# Nanobody against a galactitol-specific IIB component: the interface, residue by residue

Target sequence: MKKCKILCVCGSGTVSSAMVAGKITEQLNERGWEVHAVETSPNGVETALSGDTYDLIACVSPVYQDFGIPKVNAVGMLTGMSENQVIEECLKILDNK

Starting nanobody sequence: QVKLEESGGGLVQAGGSLRLSCAASGSTDKIDYMGWFRQAPGKEREFVADILLILGSPYYADSVKGRFTIYRDNYKNTVYLQMNSLKPEDTAVYYCNADDLSTWRHYWGQGTQVTVSS

A model of the two together, with the target as the first chain:
Amino acid sequence: MKKCKILCVCGSGTVSSAMVAGKITEQLNERGWEVHAVETSPNGVETALSGDTYDLIACVSPVYQDFGIPKVNAVGMLTGMSENQVIEECLKILDNK
Amino acid sequence: QVKLEESGGGLVQAGGSLRLSCAASGSTDKIDYMGWFRQAPGKEREFVADILLILGSPYYADSVKGRFTIYRDNYKNTVYLQMNSLKPEDTAVYYCNADDLSTWRHYWGQGTQVTVSS
């Protein structure tokens, strides 16, 4: 099983990053990926990235800086709209790592 | 392709209130978030608040939580920042922004000055 690490970014006051991270993990597991998902708030992104290497950033909230790590618009996982499109974007990034 | 116009800034005494408005025009159908940043002289621009337009879900910086409220109009093209219990430390140019997370385009307004006198 292939391994990846994903940073999930979500602000407070919305559906938590844990739910989005769980949905992404479950669907990528079905596609043969062992996922390590880490959750953070927008103000914690830089600290999380300084502490480890990530394959992609799943953004439920905006991330303005370019950290050299691919970003995926994960709002669709939160709203339930376009979930398949979010997962296909993740796979596109992961298959090229 | 998205233009943002801020209004509502001005001079207010400490403890007072102001409401900022930001109207988006142009190709606004792809905007996921609208929000506010601020910049005081000699300081870096800092996040204040944003709102996920489709759900109306707000998020606040710790420094303004409980004092500021962000909300959107019914058409999702205008956002407001209600600023209560203002402090001199809130003095800054306030910038509206809008974010398209599918193309990673970020749009910024020209800014509106908020000055809080002691």

## The site

The target is a putative galactitol-specific IIB component of a PTS sugar-uptake system from the Terrabacteria group, and the sequence may be a single domain of it. Binder residues are numbered straight along the chain shown, not by an antibody scheme.

The nanobody sits over several short stretches of the target: the Gly11 to Val15 loop, Ser41 to Asn43, the Val60 to Tyr64 loop, strand residues Cys59 and Lys71 to Asn73, and the helix residues Val75, Leu78 and Thr79. Nearly all of this is greasy or polar but uncharged; Lys71 is the exception.

In the starting design, CDR1 Tyr33 covered Val60, Ser61 and Pro62. CDR2 put Ile54 on Thr79, Leu55 on Leu78, and Tyr59 on Gly11, Ser12 and Pro42. CDR3 held Tyr64, Pro62 and the Lys71 to Asn73 strand. The structures and the binding outcomes here all come from computation; nothing was measured at the bench.

## CDR1 and CDR2 near Val75, Leu78 and Thr79

The first candidate carried Asp32Ser. Asp32, in CDR1, made only light contact with the target's Asn73 and Val75. Versus the incumbent, Asp32Ser was predicted to bind far worse, so the starting design stayed in place. The model found no reliable placement for the variant. Serine is shorter and uncharged, but contacts this light don't explain so large a drop.

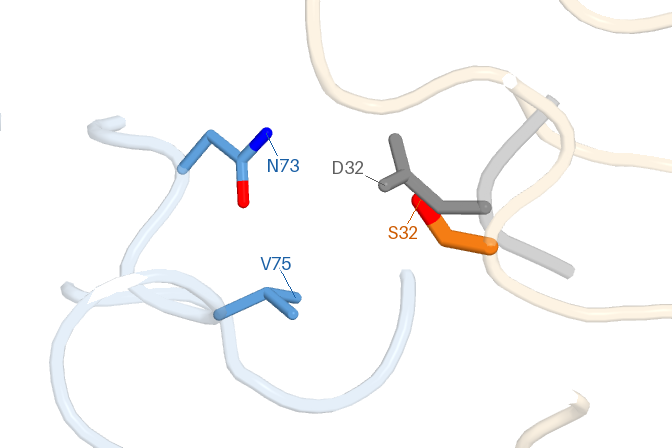
Asp32Ser near the target's Asn73 and Val75, with the old side chain in gray, the new one in orange and the target's residues in blue. In every panel, a dashed line is a polar contact in that particular model; only those that persist from model to model count as bonds in the text.

Next came Ile54Arg in CDR2, where Ile54 lay against the target's Thr79. Applied to this binder, the mutation was predicted to be severely detrimental to binding, and it was dropped. No trustworthy bound arrangement came back. The likely reason is that a long, charged side chain replaced a compact greasy one.

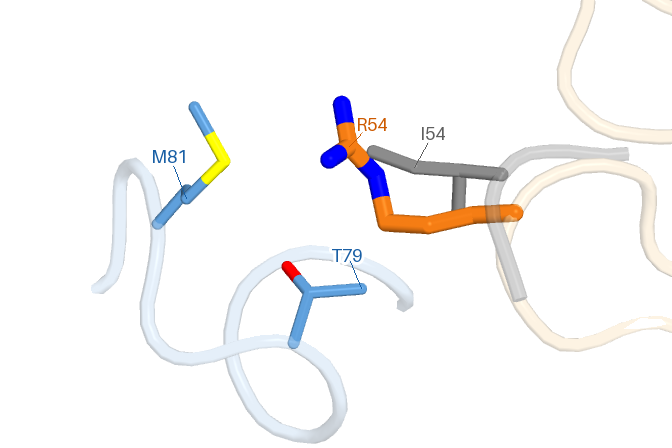
Ile54Arg beside the target's Thr79 and Met81.

Leu52Gly + Ser57Asp changed two CDR2 positions with light contacts: Leu52 brushed the target's Val75 and Leu78, and Ser57 brushed Thr14. Should the pair be made, recognition of the target was predicted to deteriorate sharply, so the incumbent was kept. The complex could not be modelled with confidence. Glycine removes a greasy side chain and aspartate adds a negative charge; either could have hurt, and the pair doesn't separate them.

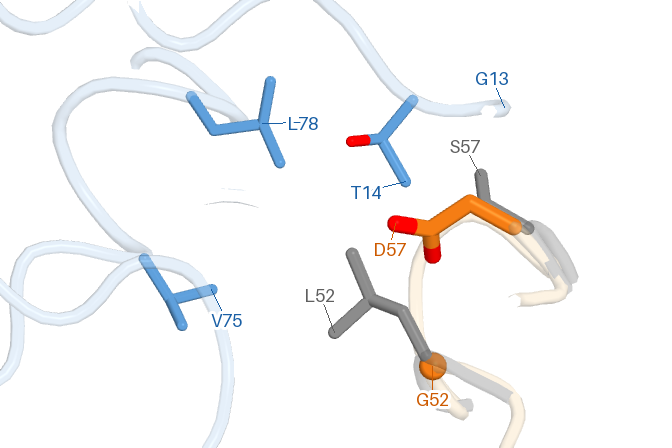
Leu52Gly + Ser57Asp laid onto the earlier design's pose, with the target's Gly13, Thr14, Val75 and Leu78.

## CDR3 and CDR1 around Tyr64 and Pro62

Asn97Thr touched CDR3, where Asn97 hydrogen-bonded to the target's Tyr64. Versus the incumbent, it was predicted to bind far worse and was not carried forward. Thr97 only grazed Tyr64, without the hydrogen bond. Losing that polar contact probably contributed, though it may not be the whole story.

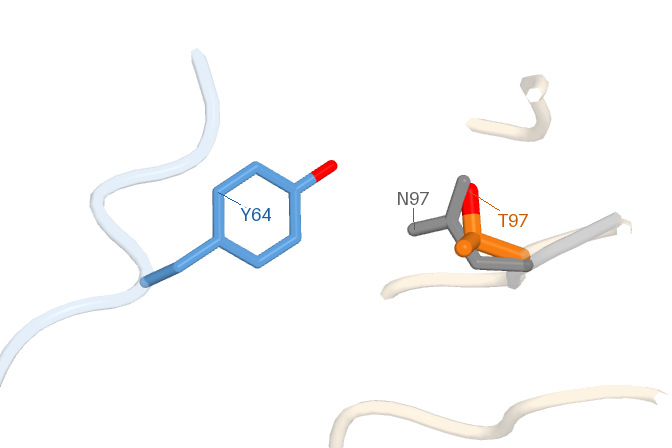
Asn97Thr beside the target's Tyr64.

Asp32Gln + Asp99Ile joined a CDR1 mutation to a CDR3 one. Asp32 still had its light contacts with Asn73 and Val75, while Asp99 packed against Pro62 and Tyr64 and hydrogen-bonded to Tyr64. Applied to this binder, the pair was predicted to be beneficial for binding the target, and it became the new incumbent. Gln32 kept the light contacts, and Ile99 packed on Pro62. Around them, the binder's Phe47 now packed on Tyr64, Asp50 hydrogen-bonded to Tyr64, and Tyr59 hydrogen-bonded to the backbone of Asn43. Asn97 lost its bond to Tyr64 and Trp104 its packing on Val72. A greasy side chain plausibly suits Pro62 better than a charged one, but the gain belongs to the pair. It also shows that the Asn97 bond was not indispensable once the surroundings changed.

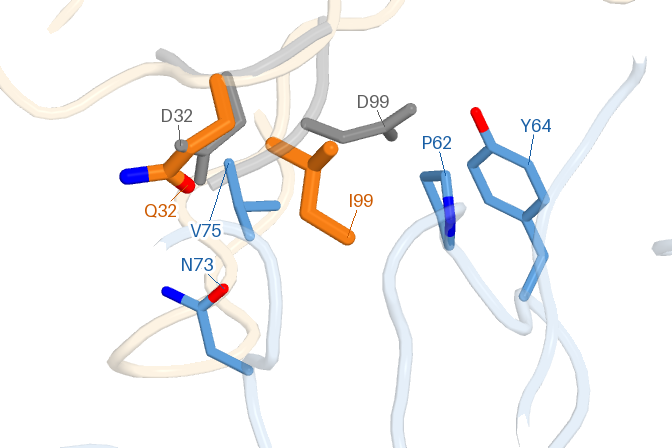
Asp32Gln + Asp99Ile with the target's Pro62, Tyr64, Asn73 and Val75.

Tyr33Glu went back to CDR1. In the new incumbent, Tyr33 packed on the target's Val60, Ser61 and Pro62, and hydrogen-bonded to Ser61 and to the backbone of Val60. Should this mutation be made, recognition was predicted to deteriorate badly; the incumbent held. The variant had no dependable modelled pose. Glutamate lacks the aromatic ring and brings a negative charge, a poor match for this largely greasy patch.

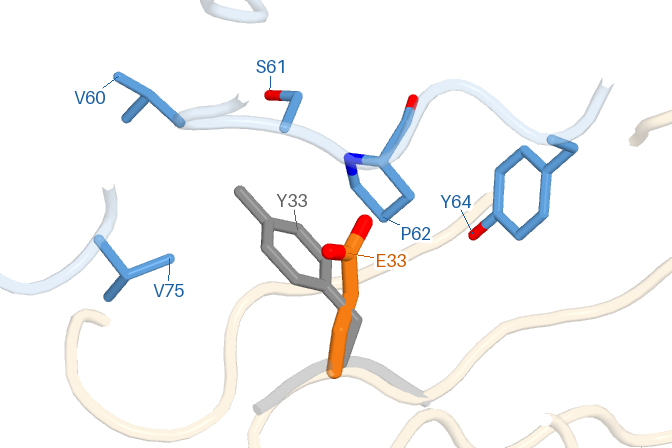
Tyr33Glu laid onto the earlier design's pose, with the target's Val60, Ser61, Pro62, Tyr64 and Val75.

His106Asn changed the far end of CDR3, where His106 packed on the target's Tyr64. Versus the incumbent, it was predicted to bind better, and it was carried forward. Asn106 made only slight contact with Tyr64, while Ile99 now packed there as well as on Pro62. The smaller side chain may have left Tyr64 more open to the greasy isoleucine.

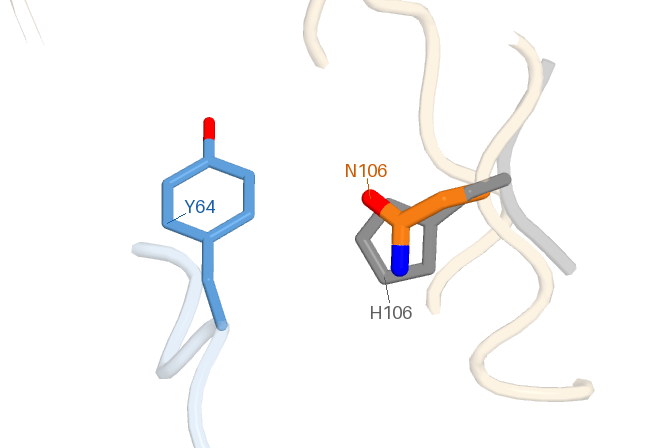
His106Asn beside the target's Tyr64.

## Tyr59 and its partners

Tyr59Ser + Leu101Gln paired CDR2 with CDR3. Tyr59 packed on the target's Gly11 and Pro42 and hydrogen-bonded to the backbone of Asn43; Leu101 packed on Pro62 and Asn73. Applied to this binder, the pair was predicted to be strongly detrimental, and it was discarded. Ser59 reached only Gly11, and Gln101 just skimmed Asn73. Gln32 gained a hydrogen bond to Asn73 and Trp104 packed there, but Ser102 lost its own bond to Asn73. The likely cost was lost aromatic and greasy surface, shared between the two positions in unknown proportion.

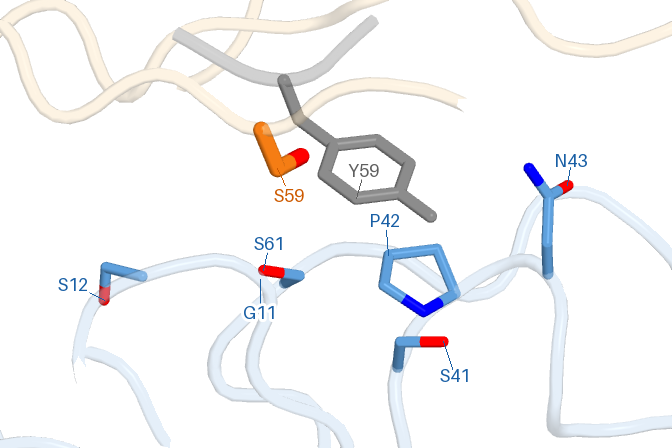
Tyr59Ser with the target's Gly11, Ser12, Ser41, Pro42, Asn43 and Ser61.

Tyr33Phe + Tyr59Ser altered both tyrosines, Tyr33 over Val60 to Pro62 and Tyr59 over Gly11, Pro42 and Asn43. Should both be made, recognition was predicted to deteriorate greatly, and the incumbent stayed. The binder shifted on the target. Phe33 packed on Ser61, Pro62 and Val75 without Tyr33's hydrogen bonds, and Ser59 touched only Gly11. Phe47 moved from Tyr64 to Pro42, its backbone hydrogen-bonding to Asn43, and Leu52 packed on Val75; Asp50 lost its bond to Tyr64, and Ile54 its hold on Thr79. Both mutations remove a tyrosine hydroxyl, and that probably mattered, but the effects can't be split.

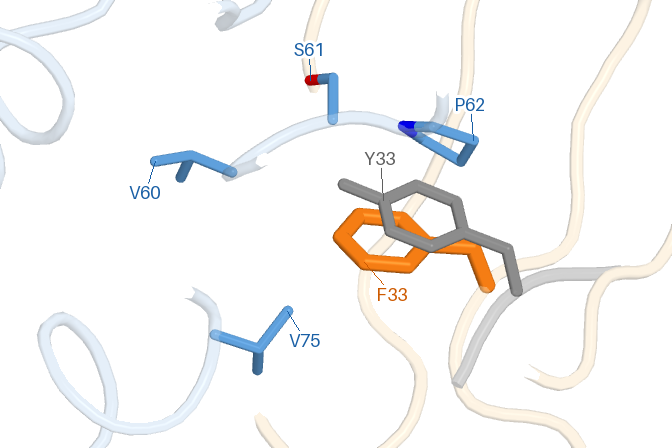
Tyr33Phe with the target's Val60, Ser61, Pro62 and Val75.

## The CDR2 leucines and their CDR3 neighbors

Leu55Val was a single mutation in CDR2, where Leu55 packed on the target's Leu78. Versus the incumbent, it was predicted to bind far worse and was rejected. Val55 held no lasting contact with the target. Tyr59 gained packing on Ser41 and Asn43, and the binder's Asp62 hydrogen-bonded to Asn43, yet these didn't compensate. Valine is greasy but shorter, so reach seems to matter here.

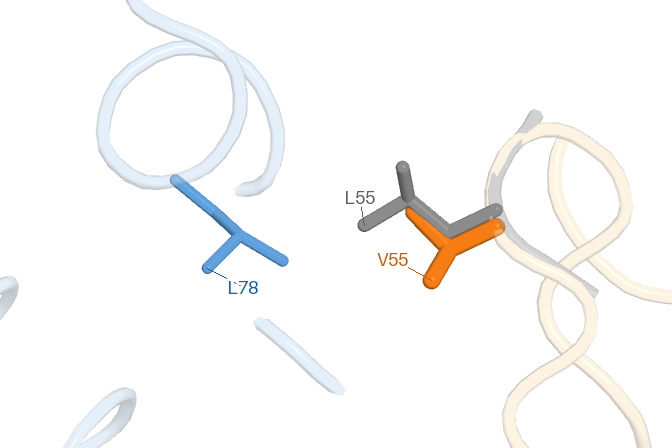
Leu55Val beside the target's Leu78.

Leu52Arg returned to the residue that lightly touched Val75 and Leu78. Applied to this binder, it was predicted to be severely detrimental to binding the target, so nothing changed in the incumbent. The modelling gave no pose worth trusting. A positive charge beside two greasy residues is the probable problem.

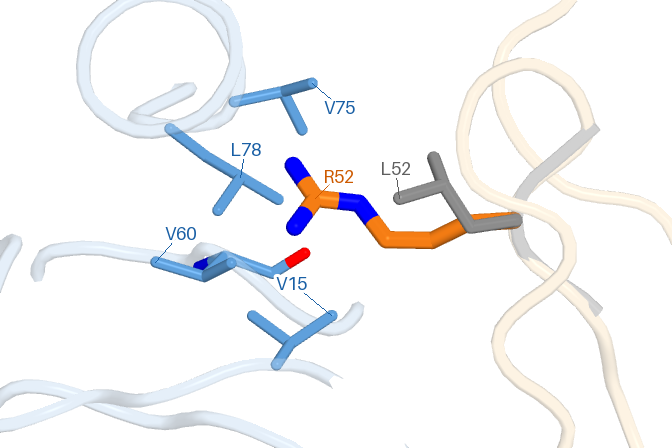
Leu52Arg laid onto the earlier design's pose, with the target's Val15, Val60, Val75 and Leu78.

Leu55Glu + Leu101Ser replaced the leucine on Leu78 and the CDR3 leucine on Pro62 and Asn73. Should the two be made, recognition was predicted to deteriorate drastically; the incumbent remained. Again the bound arrangement was unreliable. Both changes swap greasy surface for polar or charged groups, though neither was tested alone.

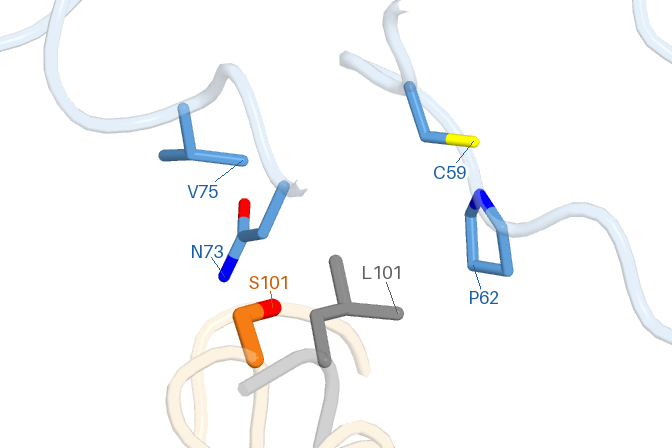
Leu101Ser with the target's Cys59, Pro62, Asn73 and Val75.

Leu55His + Ile99Ala hit the same CDR2 contact with Leu78, plus Ile99, which packed on Pro62 and Tyr64. Versus the incumbent, the pair was predicted to bind far worse and was set aside. No credible complex emerged. Histidine is more polar than leucine and alanine much smaller than isoleucine, so greasy contact was probably lost at one site or both.

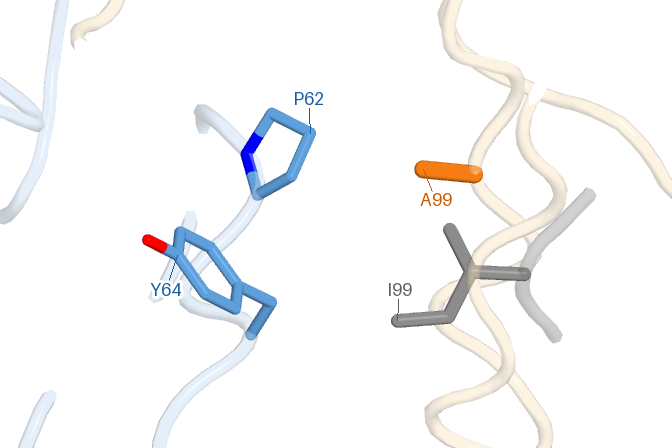
Ile99Ala beside the target's Pro62 and Tyr64.

## The CDR2 edge, from Leu52 to Tyr59

Gln32Arg + Tyr59Trp combined the lightly touching CDR1 residue, near Asn73 and Val75, with the tyrosine on Gly11, Pro42 and Asn43. Applied to this binder, the pair was predicted to be highly detrimental, and the incumbent was retained. The model could not place it securely. Tryptophan is bulkier and arginine adds charge; which did the damage is unclear.

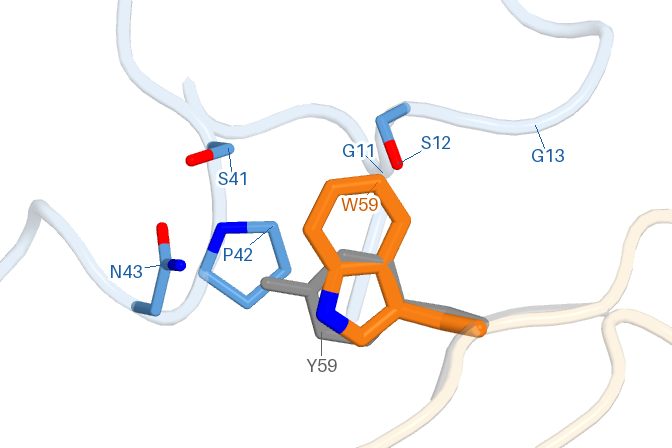
Tyr59Trp laid onto the earlier design's pose, with the target's Gly11, Ser12, Gly13, Ser41, Pro42 and Asn43.

Leu52Phe + Tyr59Phe put phenylalanine at both ends of this stretch, replacing Leu52's light touch on Val75 and Leu78 and Tyr59's packing and hydrogen bond. Should both be made, recognition was predicted to deteriorate, and the pair was not kept. Phe52 packed on Val75 and Leu78, and Phe59 on Gly11, Pro42 and Asn43. However, Ile54 lost Thr79, Leu55 lost Leu78, and the Tyr59 hydrogen bond was gone. The larger Phe52 may have displaced its greasy neighbors.

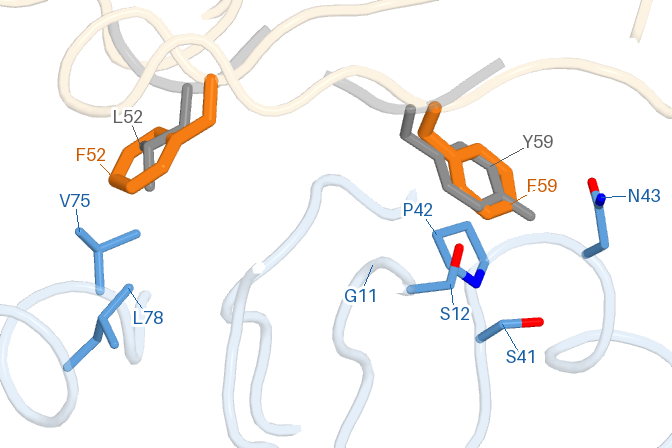
Leu52Phe + Tyr59Phe with the target's Gly11, Ser12, Ser41, Pro42, Asn43, Val75 and Leu78.

Ser57Lys altered a CDR2 serine that now hydrogen-bonded to the target's Thr14. Versus the incumbent, it was predicted to bind about equally well, so the incumbent was not replaced. Lys57 lightly touched Ser12 and Ser16. Tyr59 gained a hydrogen bond to Ser41 and packing on Ser41 and Asn43, while Ser102 lost its bond to Asn73. These gains and losses may roughly cancel.

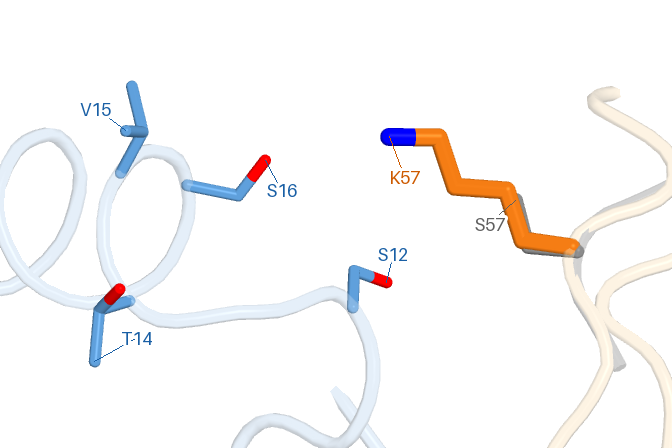
Ser57Lys with the target's Ser12, Thr14, Val15 and Ser16.

## The best design and what this target wants

The best design carried Asp32Gln, Asp99Ile and His106Asn, and was predicted to bind far better than the starting nanobody.

Final nanobody sequence: QVKLEESGGGLVQAGGSLRLSCAASGSTDKIQYMGWFRQAPGKEREFVADILLILGSPYYADSVKGRFTIYRDNYKNTVYLQMNSLKPEDTAVYYCNAIDLSTWRNYWGQGTQVTVSS

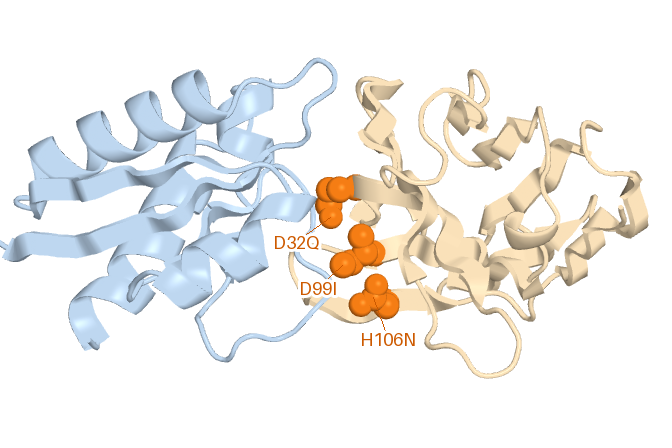
The whole final complex, with the target in pale blue, the binder in pale orange and the side chains that differ from the start as orange spheres.

The predictions favor greasy side chains of the right length in CDR2. Leu55 belongs on Leu78, where even valine fell short, and Ile54 on Thr79. Arginine failed at both 52 and 54. Phenylalanine at 52 touched more of the target, but its pair still lost.

They also favor tyrosine at 33, over Val60 to Pro62, and at 59, over Gly11, Pro42 and Asn43, where an aromatic ring and a hydrogen bond work together. Glutamate at 33 failed alone; every replacement at 59 lost, but always alongside another mutation.

In CDR3, a medium-sized greasy residue at 99 appears to suit Pro62 and Tyr64, with asparagine preferred to histidine at 106. Leucine at 101 looks worth keeping, though its polar replacements were only tried in pairs. Glutamine at 32 came with a winning pair, while serine there failed alone. Position 57 tolerated serine or lysine; aspartate lost only in company with Leu52Gly. Above all, the predictions advise against putting charge on the greasy contacts or trimming the side chains that fill them.